Mutations at the interface of a minibinder and an HxlR family regulator

A tryptophan stood out among the mostly aliphatic side chains of the helical site studied here. The target was an HxlR family transcriptional regulator from Actinomycetes, and its partner was a 65-residue minibinder. All structures and binding outcomes were computed rather than measured.

Target sequence: MSDARHADCPAREVLDHLTGRWAVLVLGVLRSRAHRYHELRAEVDGISDKMLSHTLRVLTGDGLLDRVVTAASPPEVTYSLTDLGRGASAALQPMLDWIRDHAEEITSAGRKKPDGVTRGARPTIGR

Starting binder: SPLTPEELAEADRILRRAAEKGPESFGEAMRELLRYAEEQGKTSIEAMFELFALLLEWFVRHFLQ

A model of the two together, with the target as the first chain:
Amino acid sequence: MSDARHADCPAREVLDHLTGRWAVLVLGVLRSRAHRYHELRAEVDGISDKMLSHTLRVLTGDGLLDRVVTAASPPEVTYSLTDLGRGASAALQPMLDWIRDHAEEITSAGRKKPDGVTRGARPTIGR
Amino acid sequence: SPLTPEELAEADRILRRAAEKGPESFGEAMRELLRYAEEQGKTSIEAMFELFALLLEWFVRHFLQ
């Protein structure tokens, strides 16, 4: 019997794609409407062209996005969610909502603040 | 704290019903899981991400492979 952790686990590969930071953000942006490449780059702060191109290719290959080239002049490429992409985005939305609602708690529990955002929770040098 | 076997069994039932309905049901399923976890007092960050991972694994395995 093959080991699901190895060659017979394409589902795990797709799961890895879905849970990537950039994939989550791209699926979220596309929930509202189709986007052109440059619109996505503008909406997903901090993403590089390399990472956006990779993310779009992977999600399209997984069947979560449609990539459409219009017959416009010049031709434009747009990305939109497939039915499965909408399902994935819908599943992720309550998770993202929960994370947003608890962001300060999560950040405080797990990491240092770069600029001491809540360092005043204990006496600081200046105070 | 981690979910108990009974809590995992209930999560499994919720996700099985959602899988029978289709991918669009997984948003509602996630909300149901969150409500259930809150009722059981399992609102730690660790418990929540465990539920997230479980739901996504179900979704991928049922609809994407």
């Amino acid at each position: 019997m093959s080991d699901a952790r190895h060659a017979d686990c394409p589902a795990r590969e797709v799961l890895d794609h879905l849970t990537g930071r950039w994939a989550v953000l791209v699926l979220g942006v596309l929930r509202s409407r189709a986007h052109r490449y440059h619109e996505l780059r503008a909406e997903v702060d901090g993403i590089s062209d390399k990472m956006l191109s990779h993310t779009l290719r992977v999600l399209t290959g997984d069947g979560l996005l449609d990539r459409v080239v219009t017959a416009a002049s010049p031709p434009e490429v747009t990305y939109s969610l497939t039915d499965l992409g909408r399902g994935a985005s819908a599943a992720l939305q309550p998770m993202l909502d929960w994370i947003r609602d608890h962001a300060e708690e999560i950040t405080s529990a797990g990491r240092k603040k770069p600029d001491g955002v809540t360092r005043g929770a204990r006496p600081t040098i200046g105070r | 704290s981690p979910l108990t076997p009974e809590e995992l069994a209930e999560a499994d039932r919720i996700l099985r019903r959602a899988a029978e309905k289709g991918p669009e049901s997984f948003g509602e399923a996630m909300r149901e899981l969150l409500r259930y976890a809150e009722e059981q007092g399992k609102t730690s960050i660790e418990a929540m991400f465990e539920l997230f991972a479980l739901l996504l694994e179900w979704f991928v395995r049922h609809f994407l492979q």

The starting binder met the target with its second and third helices. Each variant was made from the best design so far, the incumbent, and compared with it. Mutations always refer to the binder.

The first variant, Arg61Gln + Phe63Leu, altered two third-helix residues that only grazed the target, the arginine at Cys9 and Ala11 and the phenylalanine at Leu84. Predicted binding was weaker, and no reliable pose emerged. Such marginal contacts did not explain the loss.

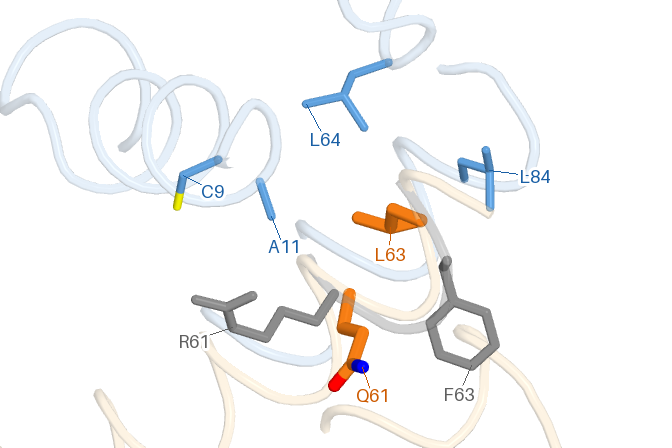
Arg61Gln + Phe63Leu laid onto the earlier pose near target Cys9, Ala11 and Leu84, with old side chains gray, new ones orange and target residues blue. In every panel, a dashed line is a polar contact in that particular model; a bond that most other predictions lack is treated as absent in the text.

Phe52Leu + Val60Arg replaced a ring lying against target Met95, Trp98 and Ile99 and a valine touching target Ala11 and Val14. This variant came out behind in the prediction and could not be placed with confidence. Either the smaller side chain or a charge on a nonpolar patch could have been responsible.

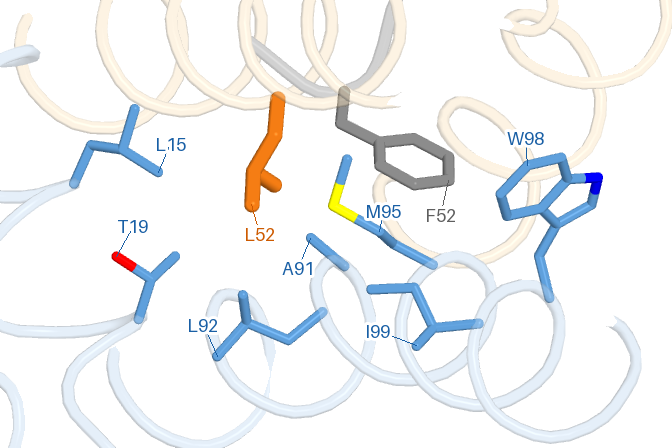
Phe52Leu among target Leu15, Met95, Trp98 and Ile99.

Ile45Leu + Phe49Leu + Phe59Gln changed third-helix residues that touched, respectively, target Ile106, Ile99, and the pair Gly87 and Ala88. Predicted affinity rose sharply, and the variant became the incumbent. Leu45 reached target Ile99 as well as Ile106, Leu49 lay on Leu15 and Met95, and Gln59 hydrogen bonded to the backbone of Gly87 and Ala88. Such small residues leave the main chain accessible, which probably suited an amide.

The pose also shifted. Binder Pro23 gained target Asp83 and Arg86, and binder Glu24 formed a salt bridge with target Arg31, while binder Phe26, Leu56 and Val60 lost target Ala91, Leu92 and Ala11, respectively. No single mutation could be credited with the gain.

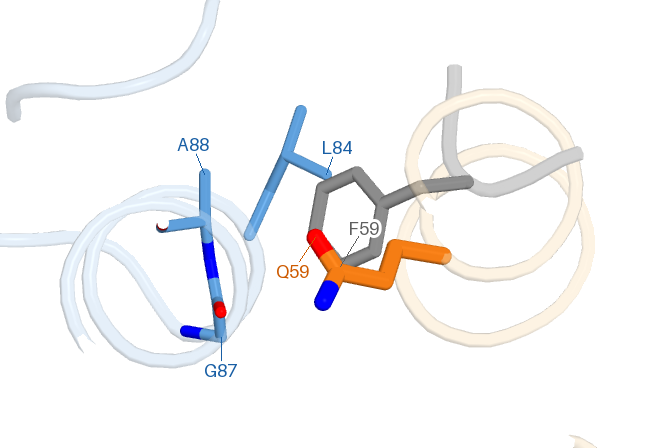
Phe59Gln beside target Leu84, Gly87 and Ala88.

Phe63Tyr added a hydroxyl to a ring that now rested on target Asp83 and Leu84. It was predicted to stabilize the complex greatly and was carried forward. The tyrosine kept the same partners, so the contacts did not account for the gain, although a more polar ring may have suited a spot beside an aspartate.

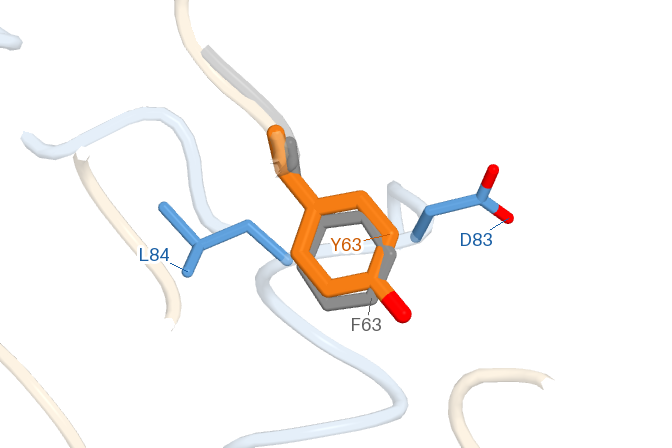
Phe63Tyr near target Asp83 and Leu84, with the old binder laid onto the new pose.

In Pro23Tyr + Met30Phe + Glu57Pro, the original proline lay on target Asp83 and Arg86, the methionine on Ala91 and Pro94, and the glutamate on Ala11. By the model, the variant was far less likely to bind, and its position was uncertain. Proline lacks the backbone hydrogen that a helix uses for bonding and may have distorted the third helix, though the two new rings could also have crowded the target.

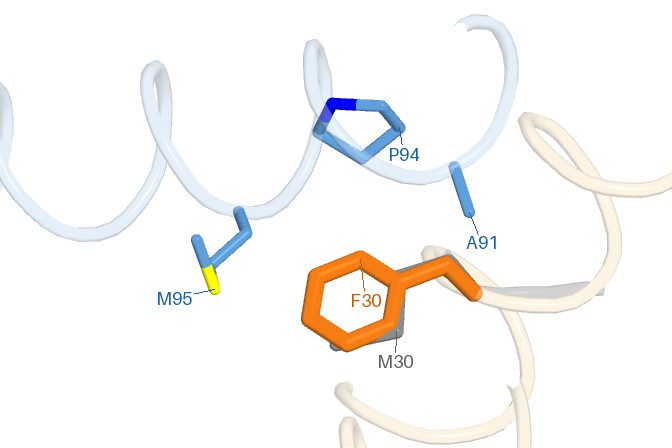
Met30Phe laid onto the earlier pose near target Ala91, Pro94 and Met95.

Phe52Ala removed a ring that, since the shift, had sat among target Leu15, Leu18, Ala91, Leu92 and Met95. Predicted affinity fell steeply, with no dependable pose. A methyl group presumably left this hydrophobic pocket largely empty, which suggested that Phe52 was an anchor.

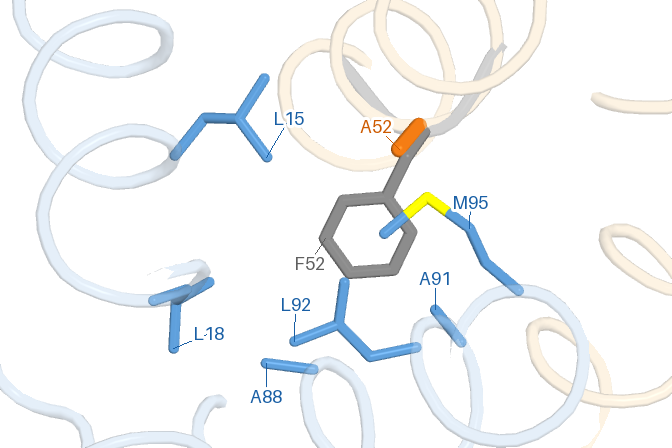
Phe52Ala among target Leu15, Leu18, Ala91, Leu92 and Met95.

Gly27Gln + Leu45Val + Tyr63Trp involved a second-helix glycine that brushed target Ala90, Ala91 and Pro94, the leucine on target Ile99, and the tyrosine on target Asp83 and Leu84. The prediction put this variant far behind and left its placement unresolved. There may have been no room for glutamine or tryptophan, or valine may have fallen short of Ile99.

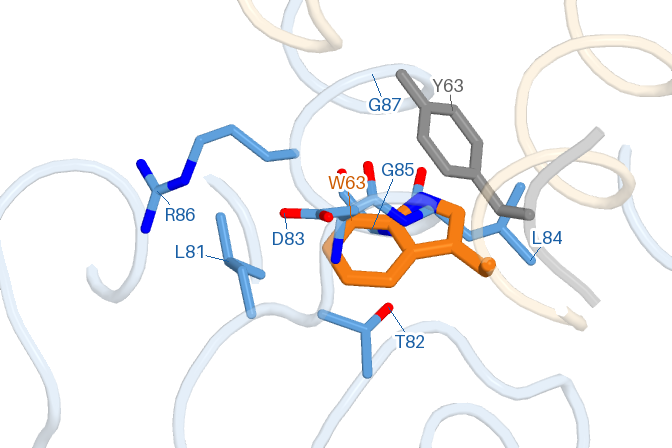
Tyr63Trp laid onto the earlier pose near target Asp83, Leu84 and Arg86.

Phe26His + Ala53Pro + Glu57Ile replaced a ring covering target Gly87 and two residues that met target Ala11, the alanine only lightly. Predicted binding was much weaker, and no convincing complex formed. A proline within the third helix was again a plausible cause, but its effect could not be separated from the others.

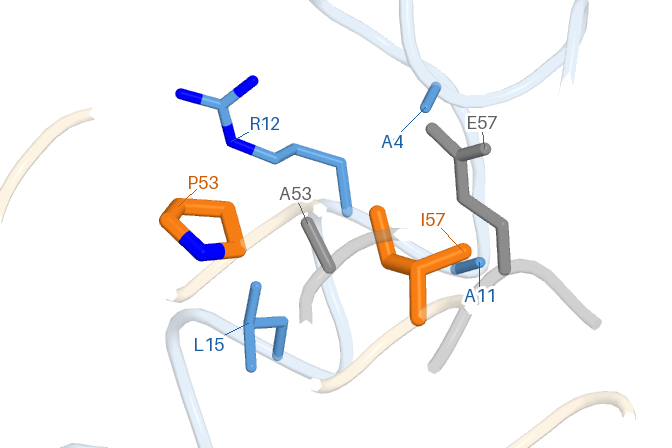
Ala53Pro + Glu57Ile near target Ala11, Arg12 and Leu15.

Phe52Lys exchanged the ring in the pocket of target Leu15, Leu18, Ala91, Leu92 and Met95 for a flexible, charged chain. It was predicted to destabilize the complex severely and gave no trustworthy pose. Burying a charge without a partner is costly, and together with the alanine result this implied that the pocket needed nonpolar bulk.

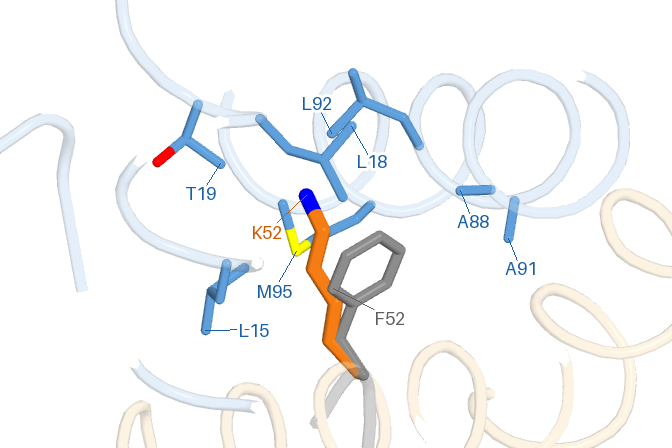
Phe52Lys laid onto the earlier pose among target Leu15, Leu18, Leu92 and Met95.

Glu24Asn + Ser44Asn + Leu64Lys altered a glutamate that formed salt bridges with target Arg31 and Arg86, a loop serine skimming target Trp98, and a leucine against target Leu84. The variant came out far behind in the prediction, without a settled position. Loss of the salt bridges or of the leucine's nonpolar contact may have contributed.

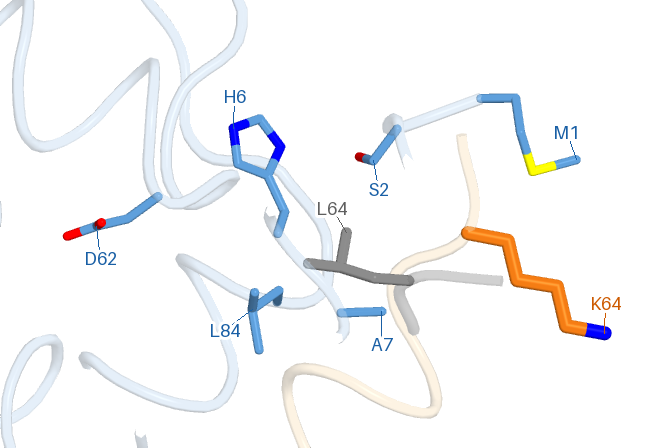
Leu64Lys laid onto the earlier pose near target His6, Asp62 and Leu84.

Pro23Asn + Glu38Asn + Thr43Met changed the proline on target Asp83 and Arg86, a glutamate hydrogen bonded to target Trp98, and a loop threonine at the fringe of that tryptophan. Predicted affinity dropped sharply. With no reliable structure, the loss could not be assigned to either end of the interface.

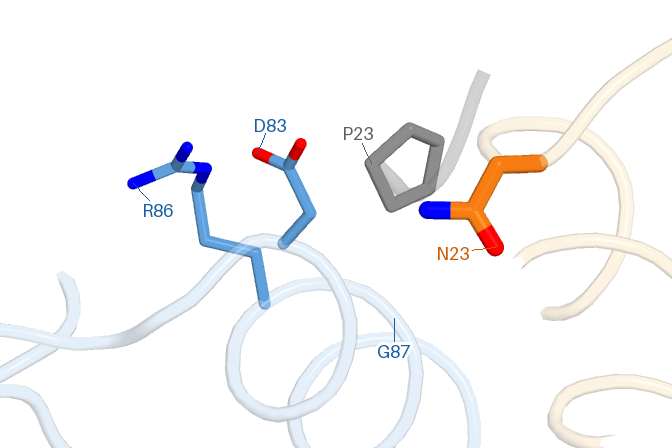
Pro23Asn beside target Asp83, Arg86 and Gly87.

Ala53Leu + Val60Met enlarged two third-helix residues, of which the alanine scarcely reached target Ala11 and the valine touched only target Leu84. Predicted binding was stronger, and both mutations joined the incumbent. Leu53 lay against target Ala11, Arg12 and Leu15, while Met60 spanned target Pro10, Ala11, Val14 and Leu84. The longer side chains probably buried more of the target's N-terminal helix, although neither was tested alone.

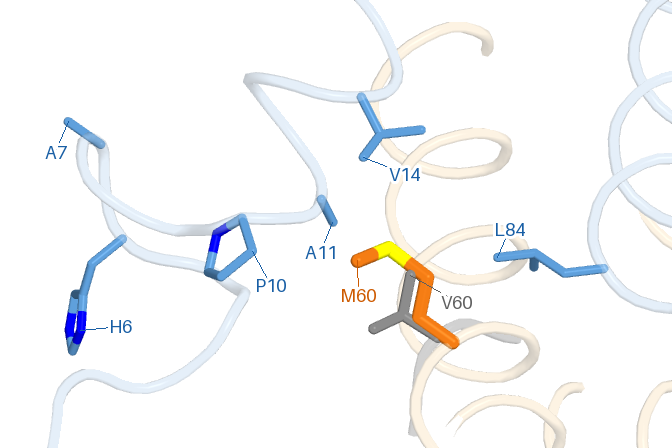
Val60Met among target Pro10, Ala11, Val14 and Leu84.

Glu57Arg reversed the charge of a residue resting on target Ala11. The model rated this variant less likely to bind. The arginine instead touched target Ala7 and formed a salt bridge with Asp8. Exposed ion pairs often add little, and this one may not have repaid the lost contact.

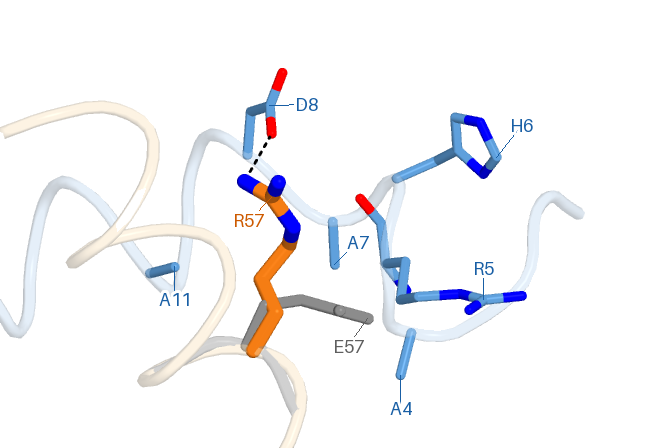
Glu57Arg near target Ala7, Asp8 and Ala11.

Leu34Tyr + Glu38Lys + Leu45Ile replaced a second-helix leucine on target Pro94 and Trp98, a glutamate that no longer had a consistent partner, and the leucine on target Ile99. A large fall in predicted affinity followed, and the pose was undetermined. Tyrosine may have been too bulky beside Trp98, or the differently branched isoleucine may have fitted poorly.

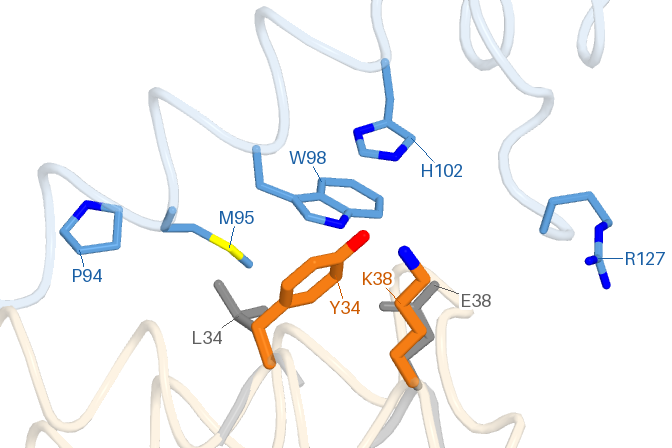
Leu34Tyr + Glu38Lys laid onto the earlier pose near target Pro94, Trp98 and His102.

Pro23Asn was then tested alone, with the incumbent's proline still on target Asp83 and Arg86. Predicted binding was far weaker, and the binder found no clear placement. This mutation could therefore have sufficed for the loss in the earlier triple variant. Proline's rigid ring probably both fitted the target and helped define the start of the second helix.

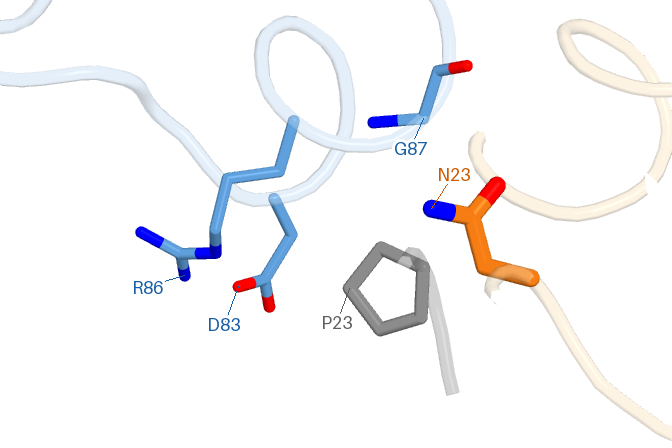
Pro23Asn with target Asp83, Arg86 and Gly87.

Glu38Phe + Leu55Phe put rings in place of the unpartnered glutamate and a leucine touching target Ala91. The pair was predicted to destabilize the complex greatly, leaving no credible pose. The space over Ala91 may have been too tight for phenylalanine, though an effect at position 38 was not excluded.

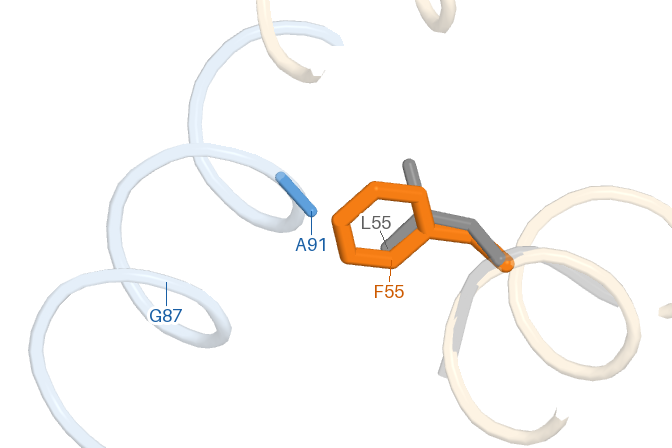
Leu55Phe beside target Gly87 and Ala91.

Met48Phe + Leu53Tyr + Leu64Trp replaced the methionine on target Met95 and Trp98, the leucine on target Ala11, Arg12 and Leu15, and the leucine on target Leu84. It finished far behind in the prediction. Phe48 and Trp64 retained the old partners, and Tyr53 lost only Ala11. So small a change in contacts did not explain the size of the loss, though rigid rings may have fitted less snugly.

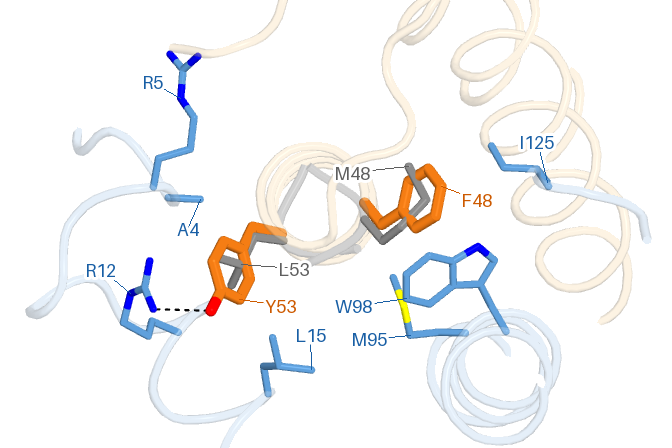
Met48Phe + Leu53Tyr near target Arg12, Leu15, Met95 and Trp98.

The best design overall carried Ile45Leu + Phe49Leu + Ala53Leu + Phe59Gln + Val60Met + Phe63Tyr. Its interface was modelled with confidence, and its predicted binding was far stronger than that of the starting binder.

Final binder: SPLTPEELAEADRILRRAAEKGPESFGEAMRELLRYAEEQGKTSLEAMLELFLLLLEWQMRHYLQ

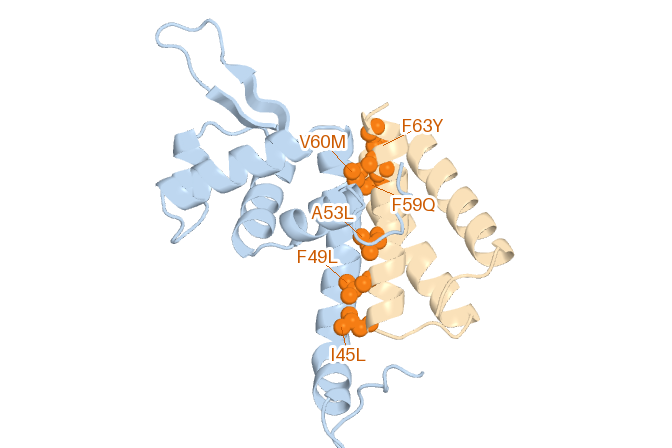
The final complex, with the target pale blue, the binder pale orange and the side chains that differ from the start as orange spheres.

The predictions favored a hydrophobic centre, with binder Phe52 filling the pocket of target Leu15, Leu18, Ala91, Leu92 and Met95. Leucines and methionines surrounded it: binder positions 53, 56 and 60 covered the target's N-terminal helix, and 30, 34, 45, 48 and 55 lined the stretch from target Ala91 to Ile99. Toward target Asp83 to Ala88, the preferred chemistry was more varied. Single mutations supported Pro23 and Tyr63 in the binder, whereas the backbone hydrogen bonds of Gln59 and the salt bridge from Glu24 to target Arg86 were tested only in combinations. The predictions argued against a small or charged residue at 52, asparagine at 23 and arginine at 57. Less certainly, because those mutations came in groups, they also disfavored proline within the third helix and aromatic rings where leucine or methionine already fitted.